Redesigning a nanobody against the ribonuclease P protein

Target, the ribonuclease P protein component from Eubacteriales: MEVCTLKKNKEFNFVYRRGKSAGSRDMTLVYAKSRYGGARVGFSVSKKVGNSVTRNRARRRLKEAYRMIMPEISGHHSFVFVARSSITAADFQSICHQMRRLLEKMGVLPSAGRKQA

Starting nanobody: EVQLVESGGGLVQPGGSLTLSCAASGSISGIFEMAWYRQAPGKKRELVAGISKNGNTYYMDSVKGRFTISRDNAKNSVYLQMNSLRAEDTAVYYCAADEFRYEDDTAYWGQGTLVTVSS

Predicted complex (target, then binder):
């Protein structure tokens, strides 16, 4: 299944202007309800993270982590994951764990398997 | 432009408490996250705690349960309550604010406030 990404400046700005955010060790998630169907995602990896090779690797790892979680996401949402420079030292399992926890904090993951609180 | 002014650092005995404050001013509407970082001598600056504009918090493992980050939107201020302080918490503490843009971000930093935990 292909990841639907944000491509344009105005799409990112929509999320930043309307979105809620939550942070973890190596990334920040900004989330907004989408105007259109499905879930869309952006990956912001600035020059503080490294050179173009390092940034592309970080972006790819974030996208791969998202791809593993995306089947569990329902509703119409736009996400932006903003990398911290510390992400270069994170292993893939940690990226996945942090991403899942951030999405849970935003209430966009189903509570499958969760017992009554 | 965003200015950050920290206060509240000082000398404290192990097991003691301090509250750090960070007042933000200027063009603050674009700030998505405020955080405390610290840098101990000979070490890299590390994220201690962060708080998003909607109140979600994050803590590094070694300070969970001892430190509490909070914000007061009316005063545009962020606080770090530090309890059960240890010698390892000795560092210069920096307030940071993150403004997100398209595929980039800008961080604003305060000048830092020294916290010394010593007998």
């Amino acid at each position: 299944m292909e990841v639907c990404t944000l491509k344009k400046n105005k799409e990112f700005n929509f999320v930043y202007r309307r979105g809620k955010s939550a942070g973890s060790r190596d990334m920040t998630l900004v989330y907004a309800k989408s105007r259109y169907g499905g879930a869309r995602v952006g990956f912001s990896v600035s020059k503080k993270v490294g050179n173009s090779v390092t940034r592309n690797r970080a972006r790819r790892r974030l996208k791969e982590a998202y791809r593993m979680i995306m089947p569990e996401i329902s509703g119409h949402h736009s996400f932006v994951f903003v990398a911290r420079s510390s992400i270069t030292a994170a292993d893939f399992q940690s990226i996945c764990h942090q991403m899942r926890r951030l999405l849970e904090k935003m209430g966009v993951l189903p509570s499958a398997g969760r017992k009554q609180a | 432009e965003v200015q950050l002014v920290e206060s509240g650092g000082g000398l404290v005995q192990p097991g003691g408490s301090l509250t750090l404050s960070c007042a933000a001013s200027g063009s603050i509407s674009g700030i998505f996250e405020m955080a405390w970082y610290r840098q101990a001598p000979g070490k890299k600056r590390e994220l201690v705690a962060g708080i998003s504009k909607n109140g979600n918090t994050y803590y590094m493992d070694s300070v969970k349960g001892r430190f509490t980050i909070s914000r007061d939107n009316a005063k545009n201020s962020v606080y770090l309550q530090m309890n059960s302080l240890r010698a390892e918490d000795t560092a210069v503490y920096y307030c940071a604010a993150d403004e997100f843009r398209y595929e980039d971000d800008t961080a604003y930093w305060g000048q830092g406030t020294l916290v010394t935990v010593s007998s």

The target site centers on a sheet bearing T28, V30 and V82, beside helix residues F12 and Y16. It extends to target residues G19 to R25, S44 to K48, K7 to N9, and R84. Numbering is sequential along each chain, not an antibody scheme.

All structures and binding outcomes here are computed and await experimental confirmation. Every substitution is in the nanobody, and each mutant is built from and compared with the working design, initially the starting sequence.

Mutant 1 combines Y58E in CDR2 with Y102Q and E103S in CDR3. Y58 rests on target G23 and S24, Y102 on K7 to N9, F12 and Y16, and E103 on F12 and S44. Would this help or hurt binding?

Prediction: Hurt, badly. No reliable pose emerges. Losing two aromatic rings is a plausible cause, though the effects cannot be separated.

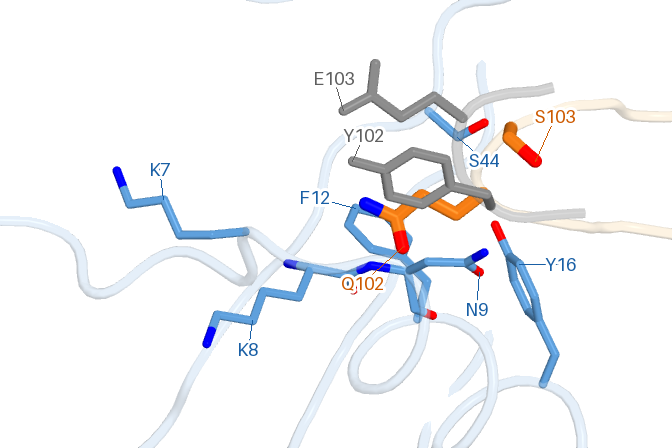
Y102Q and E103S overlaid on the earlier pose, with old side chains gray, new ones orange, and target residues including N9, F12 and S44 blue. Dashes in these pictures mark polar contacts in a single prediction; only those that persist from model to model count as bonds in the text.

Mutant 2 carries E33S in CDR1, Y58H, and R101Y in CDR3. E33 hydrogen-bonds to target T28 and forms a salt bridge with R84, Y58 meets G23 and S24, and R101 grazes Y16. Is this an upgrade or a downgrade?

Prediction: A large downgrade. The nanobody cannot be placed with confidence, perhaps partly because serine cannot balance target R84's charge.

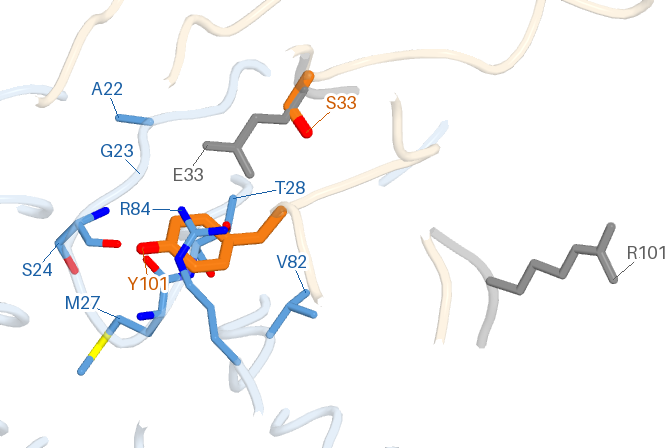
R101Y and E33S overlaid on the earlier pose, with target T28, V82 and R84.

Mutant 3 makes D105H in CDR3, where aspartate hydrogen-bonds to target S46 and forms a salt bridge with K48. What binding outcome do you expect?

Prediction: Likely improved. H105 lies against target V45, S46 and V82, while framework M60 gains contact with target R25. Covering this partly nonpolar patch with a ring may outweigh the salt bridge. This becomes the working design.

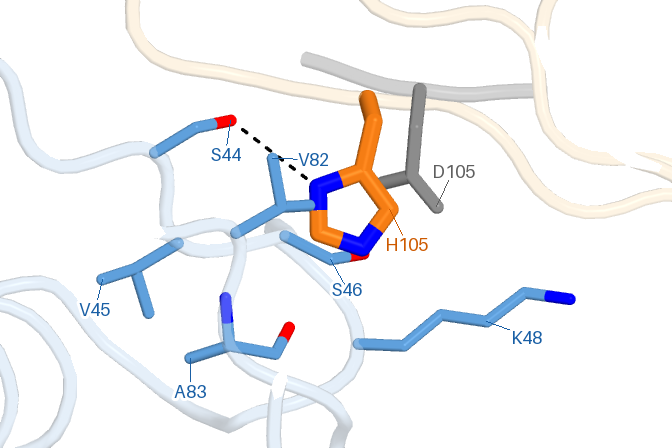
D105H with target V45, S46, K48 and V82.

Mutant 4, Y58N, replaces a tyrosine that now contacts target G23 and hydrogen-bonds to R84. Is it worse at binding than the working design?

Prediction: Yes, far worse. N58 still reaches target G23 but loses R84. Glycine leaves the backbone exposed, and a broad ring probably covers it better than a small amide.

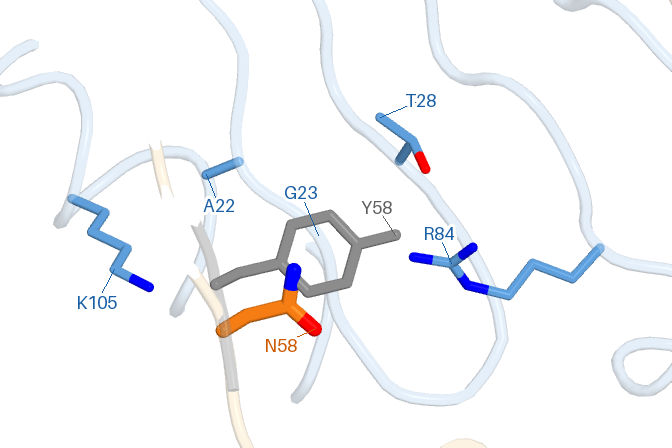
Y58N with target A22, G23 and R84.

Mutant 5, Y58S, shortens the same side chain facing target G23 and R84. Where does it land relative to the working design?

Prediction: Far below it. No dependable pose is found. Serine keeps a hydroxyl, so the ring's surface and reach seem to be what is missing.

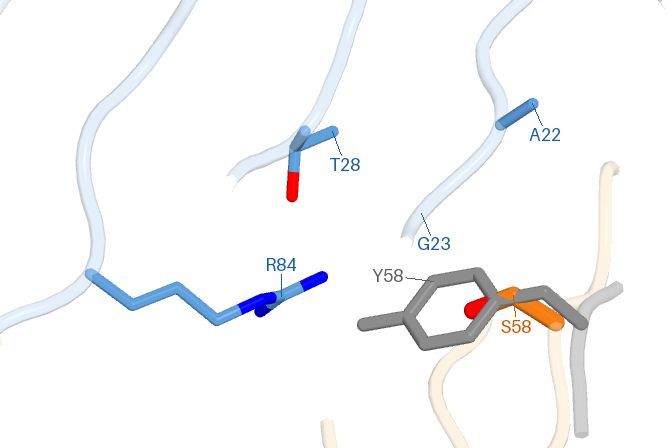
Y58S with target G23, T28 and R84.

Mutant 6 makes F100H in CDR3, where phenylalanine nestles among target Y16, T28, V30 and V82. Would this help or hurt?

Prediction: Hurt, greatly. H100 retains only target Y16, and binder F32 loses target S21 and V30. A polar ring appears poorly suited to this hydrophobic center.

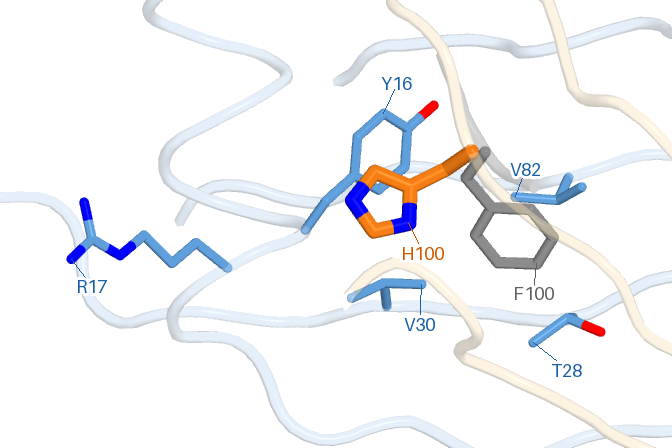
F100H with target Y16, T28, V30 and V82.

Mutant 7 combines E33H, N56D in CDR2, and F100V. E33 engages target T28 and R84, N56 meets K20 and S21, and F100 fills the hydrophobic center. Upgrade or downgrade?

Prediction: A large downgrade. D56 keeps a hydrogen bond to the target S21 backbone, but H33 only brushes T28 and V100 holds only Y16. Binder D104 gains salt bridges to target R55 and R59, apparently too little compensation.

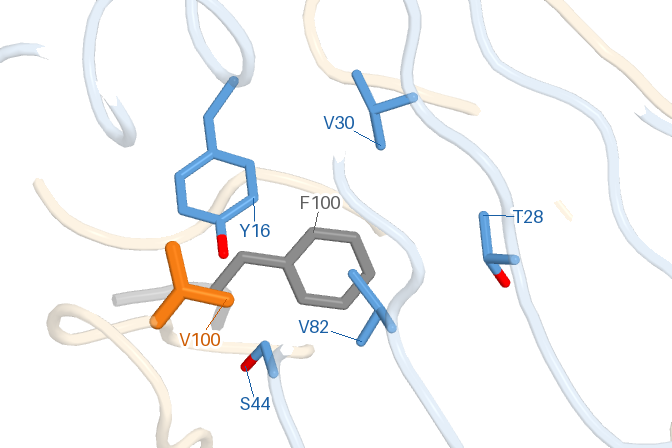
F100V with target Y16, V30 and V82.

Mutant 8 brings S52F and N54D in CDR2, plus E103G. S52 grazes target S21, N54 hydrogen-bonds to the G19 backbone, and E103 contacts F12, V45 and R59. What binding outcome do you expect?

Prediction: Likely improved. F52 spreads over target S21, A22, G23 and T28, D54 hydrogen-bonds to S21's backbone and side chain, and G103 makes only faint contact. A closer fit along the target strand may explain the gain. All three substitutions enter the working design.

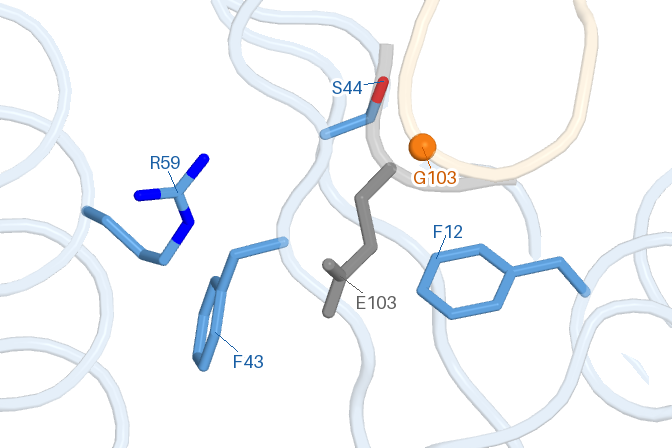
E103G with target F12, S44 and R59.

Mutant 9, D54N, restores asparagine where aspartate hydrogen-bonds to target S21. Is it worse at binding than the working design?

Prediction: Yes, it is worse. N54 only skims target G19 and S21, binder N56 loses its bond to S21, and binder F52 leaves G23. In this setting the carboxylate, a stronger hydrogen-bond acceptor, may help seat the whole loop.

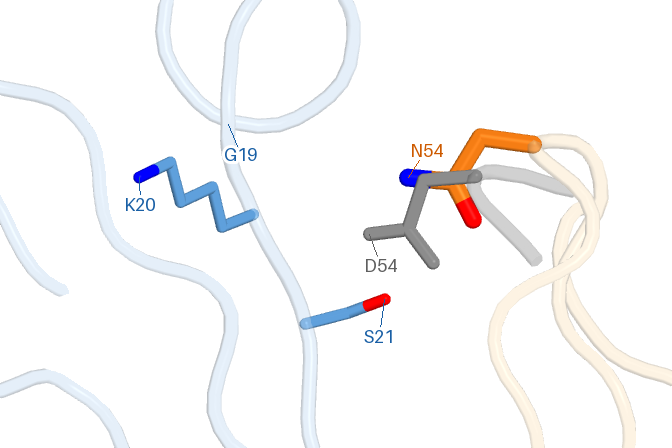
D54N with target G19, K20 and S21.

Mutant 10 combines F32N in CDR1 with K53R and Y58F in CDR2. F32 contacts target Y16 and V30, K53 grazes Y16, and Y58 meets G23 and R84. Where does it land?

Prediction: Above the working design, which it replaces. N32 and R53 barely reach target Y16, F58 keeps G23 without the R84 hydrogen bond, and binder F100 regains target V30. The contacts do not clearly explain the gain, but the tyrosine hydroxyl looks dispensable.

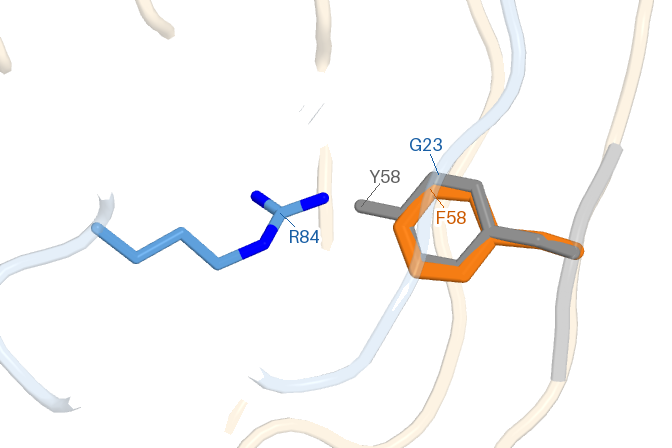
Y58F with target G23 and R84.

Mutant 11 carries R53M, D54Y and H105L. R53 grazes target Y16, D54 bonds to the S21 backbone, and H105 covers S44, S46 and V82. Would these help or hurt?

Prediction: Hurt. M53 has no lasting contact, Y54 bonds instead to the target R17 backbone, and L105 retains only S46. Leaving S21 and covering less of the sheet could both contribute.

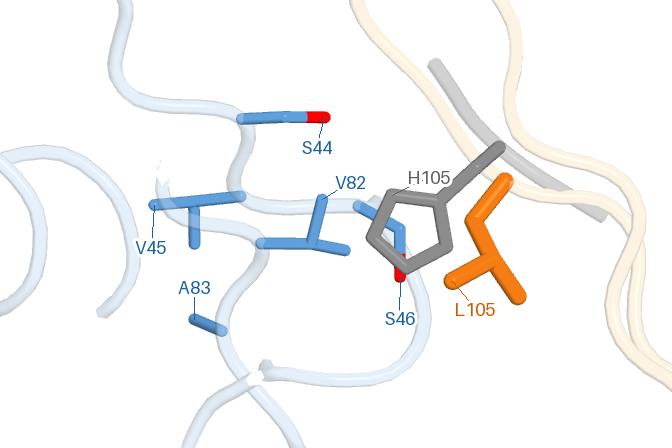
H105L with target S44, S46 and V82.

Mutant 12 joins D54Y to Y102T and D104Q in CDR3. D54 bonds to target S21, Y102 bonds to the K7 backbone and lies along K8, N9 and F12, and D104 meets S46 and K47. Upgrade or downgrade?

Prediction: A large downgrade. T102 keeps only target N9, while Y54 and Q104 make glancing contacts. The lost backbone hydrogen bonds and aromatic packing probably add up.

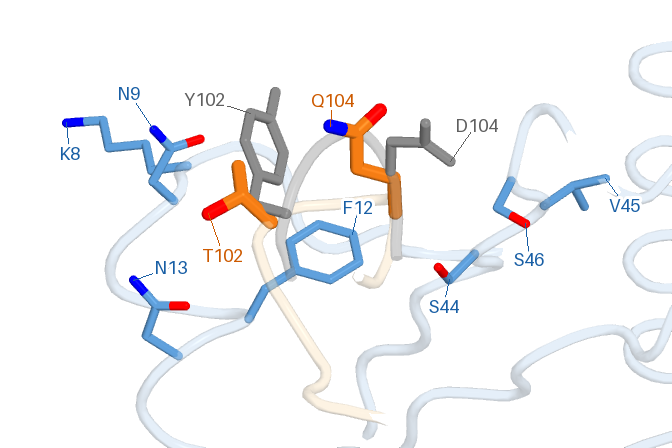
Y102T and D104Q with target N9, F12, S44 and S46.

Mutant 13 combines D54N, N56G and F100L. D54 and N56 both bond to the target S21 backbone, and F100 occupies the hydrophobic center. What binding outcome do you expect?

Prediction: Likely much impaired. N54 shifts to target G19, G56 loses steady contact, and L100 keeps Y16 and V82 but misses T28 and V30. Both the CDR2 attachment and the central packing appear to suffer.

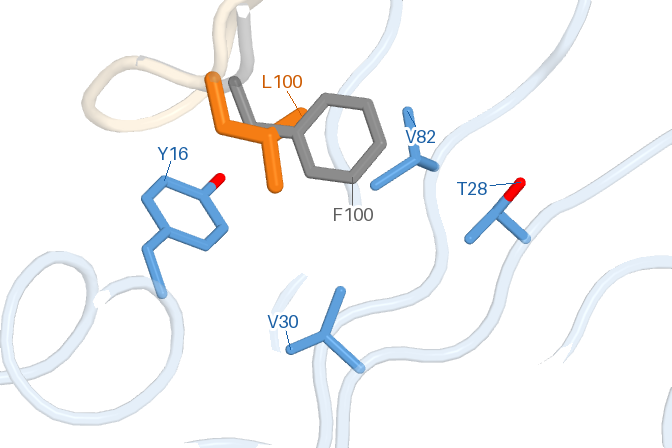
F100L with target Y16, T28, V30 and V82.

Mutant 14 makes A107E in CDR3, where alanine rests against target K48. Is it worse at binding than the working design?

Prediction: No, it is about equivalent. E107 touches target K48 without forming a salt bridge, perhaps because both charges remain solvated. The working design keeps alanine.

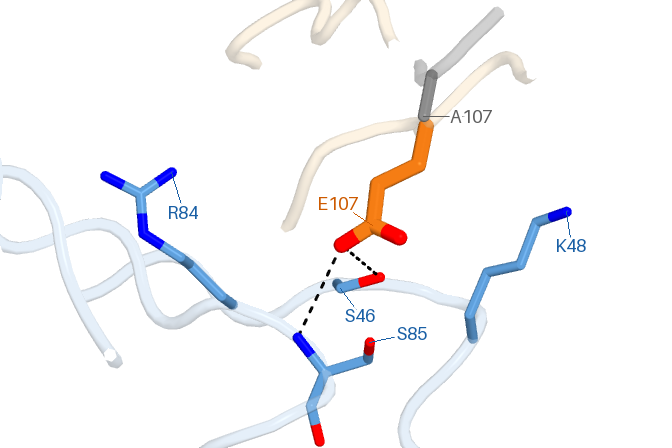
A107E with target S46, K48 and R84.

Mutant 15 carries E33Q, N56V and Y102M. E33 engages target T28 and R84, N56 bonds to S21, and Y102 contacts K7 to N9 and F12. Where does it land?

Prediction: Far below the working design. No convincing pose forms. A charge, a hydrogen-bonding amide and a ring disappear together, so none can be blamed alone.

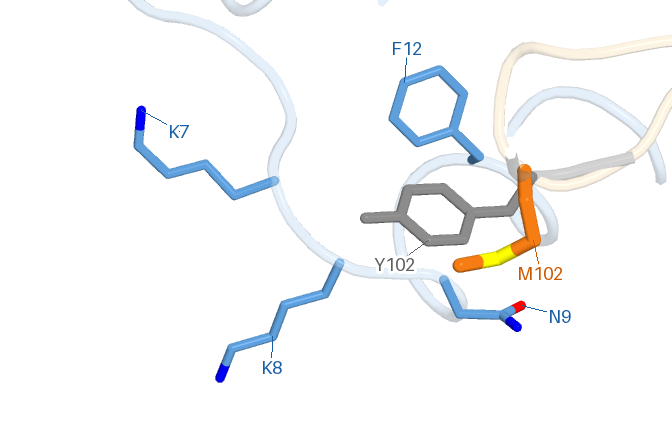
Y102M overlaid on the earlier pose, with target K7, K8, N9 and F12.

Mutant 16 combines F58H, D104R and H105S. F58 covers target G23, D104 meets S46 and the K47 backbone, and H105 lies on S44, S46 and V82. Would these help or hurt?

Prediction: Hurt. H58 adds a hydrogen bond to target R84, but R104 brings positive charge near K47 and S105 scarcely reaches the surface. Repulsion and reduced packing plausibly outweigh the new bond.

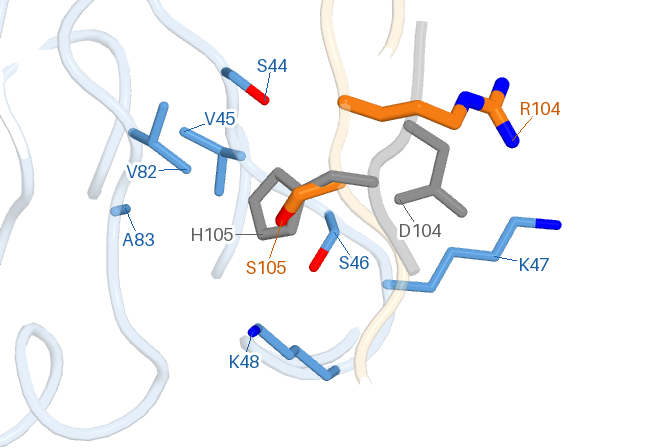
H105S and D104R with target S46, K47 and V82.

Mutant 17 restores starting residues through N32F, F52S and F58Y. N32 grazes target Y16, F52 spans S21 to G23 and T28, and F58 covers G23. Upgrade or downgrade?

Prediction: A large downgrade. F32 settles against target Y16 and Y58 bonds to R84 again, but S52 only brushes S21. Losing the F52 ring is the likeliest cause, although it is not tested alone.

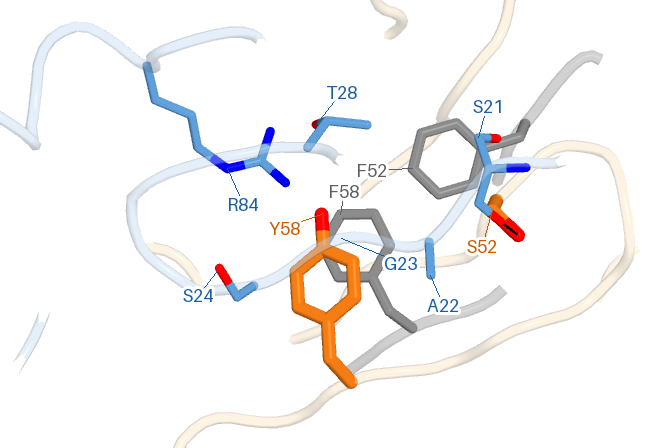
F52S and F58Y with target S21, G23, T28 and R84.

The best design overall is mutant 10, carrying F32N, S52F, K53R, N54D, Y58F, E103G and D105H. It is predicted to bind far better than the starting nanobody, with a confidently modelled interface.

Final sequence: EVQLVESGGGLVQPGGSLTLSCAASGSISGINEMAWYRQAPGKKRELVAGIFRDGNTFYMDSVKGRFTISRDNAKNSVYLQMNSLRAEDTAVYYCAADEFRYGDHTAYWGQGTLVTVSS

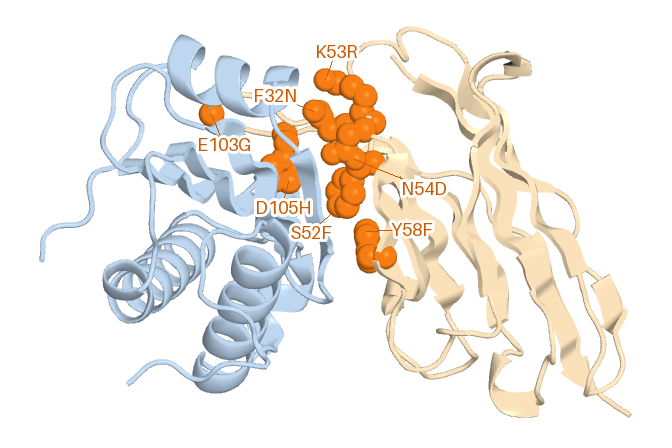
The final complex, with the target pale blue, the nanobody pale orange and substituted side chains as orange spheres.

The predictions favor a binder that lays rings across this target's sheet. Single substitutions give the firmest support: phenylalanine over histidine at binder position 100, facing target Y16, T28, V30 and V82; an aromatic ring over small polar groups at 58, facing target G23; and histidine over aspartate at 105, near target S46 and V82. Combined substitutions also suggest phenylalanine at 52, along target S21 to G23, and tyrosine at 102, against target K7 to N9 and F12.

Around these rings, the predictions favor well-placed polar groups. Binder D54 bonds to the target S21 backbone and outperforms asparagine. Less directly supported are binder N56 at target S21, E33 at target T28 and R84, and D104 at the target K47 backbone. Binder position 107 accepts alanine or glutamate. The predictions discourage shrinking the rings at 52, 58, 100, 102 and 105, putting polarity into the hydrophobic center and, more tentatively, removing the acid facing target R84 or placing positive charge beside target K47.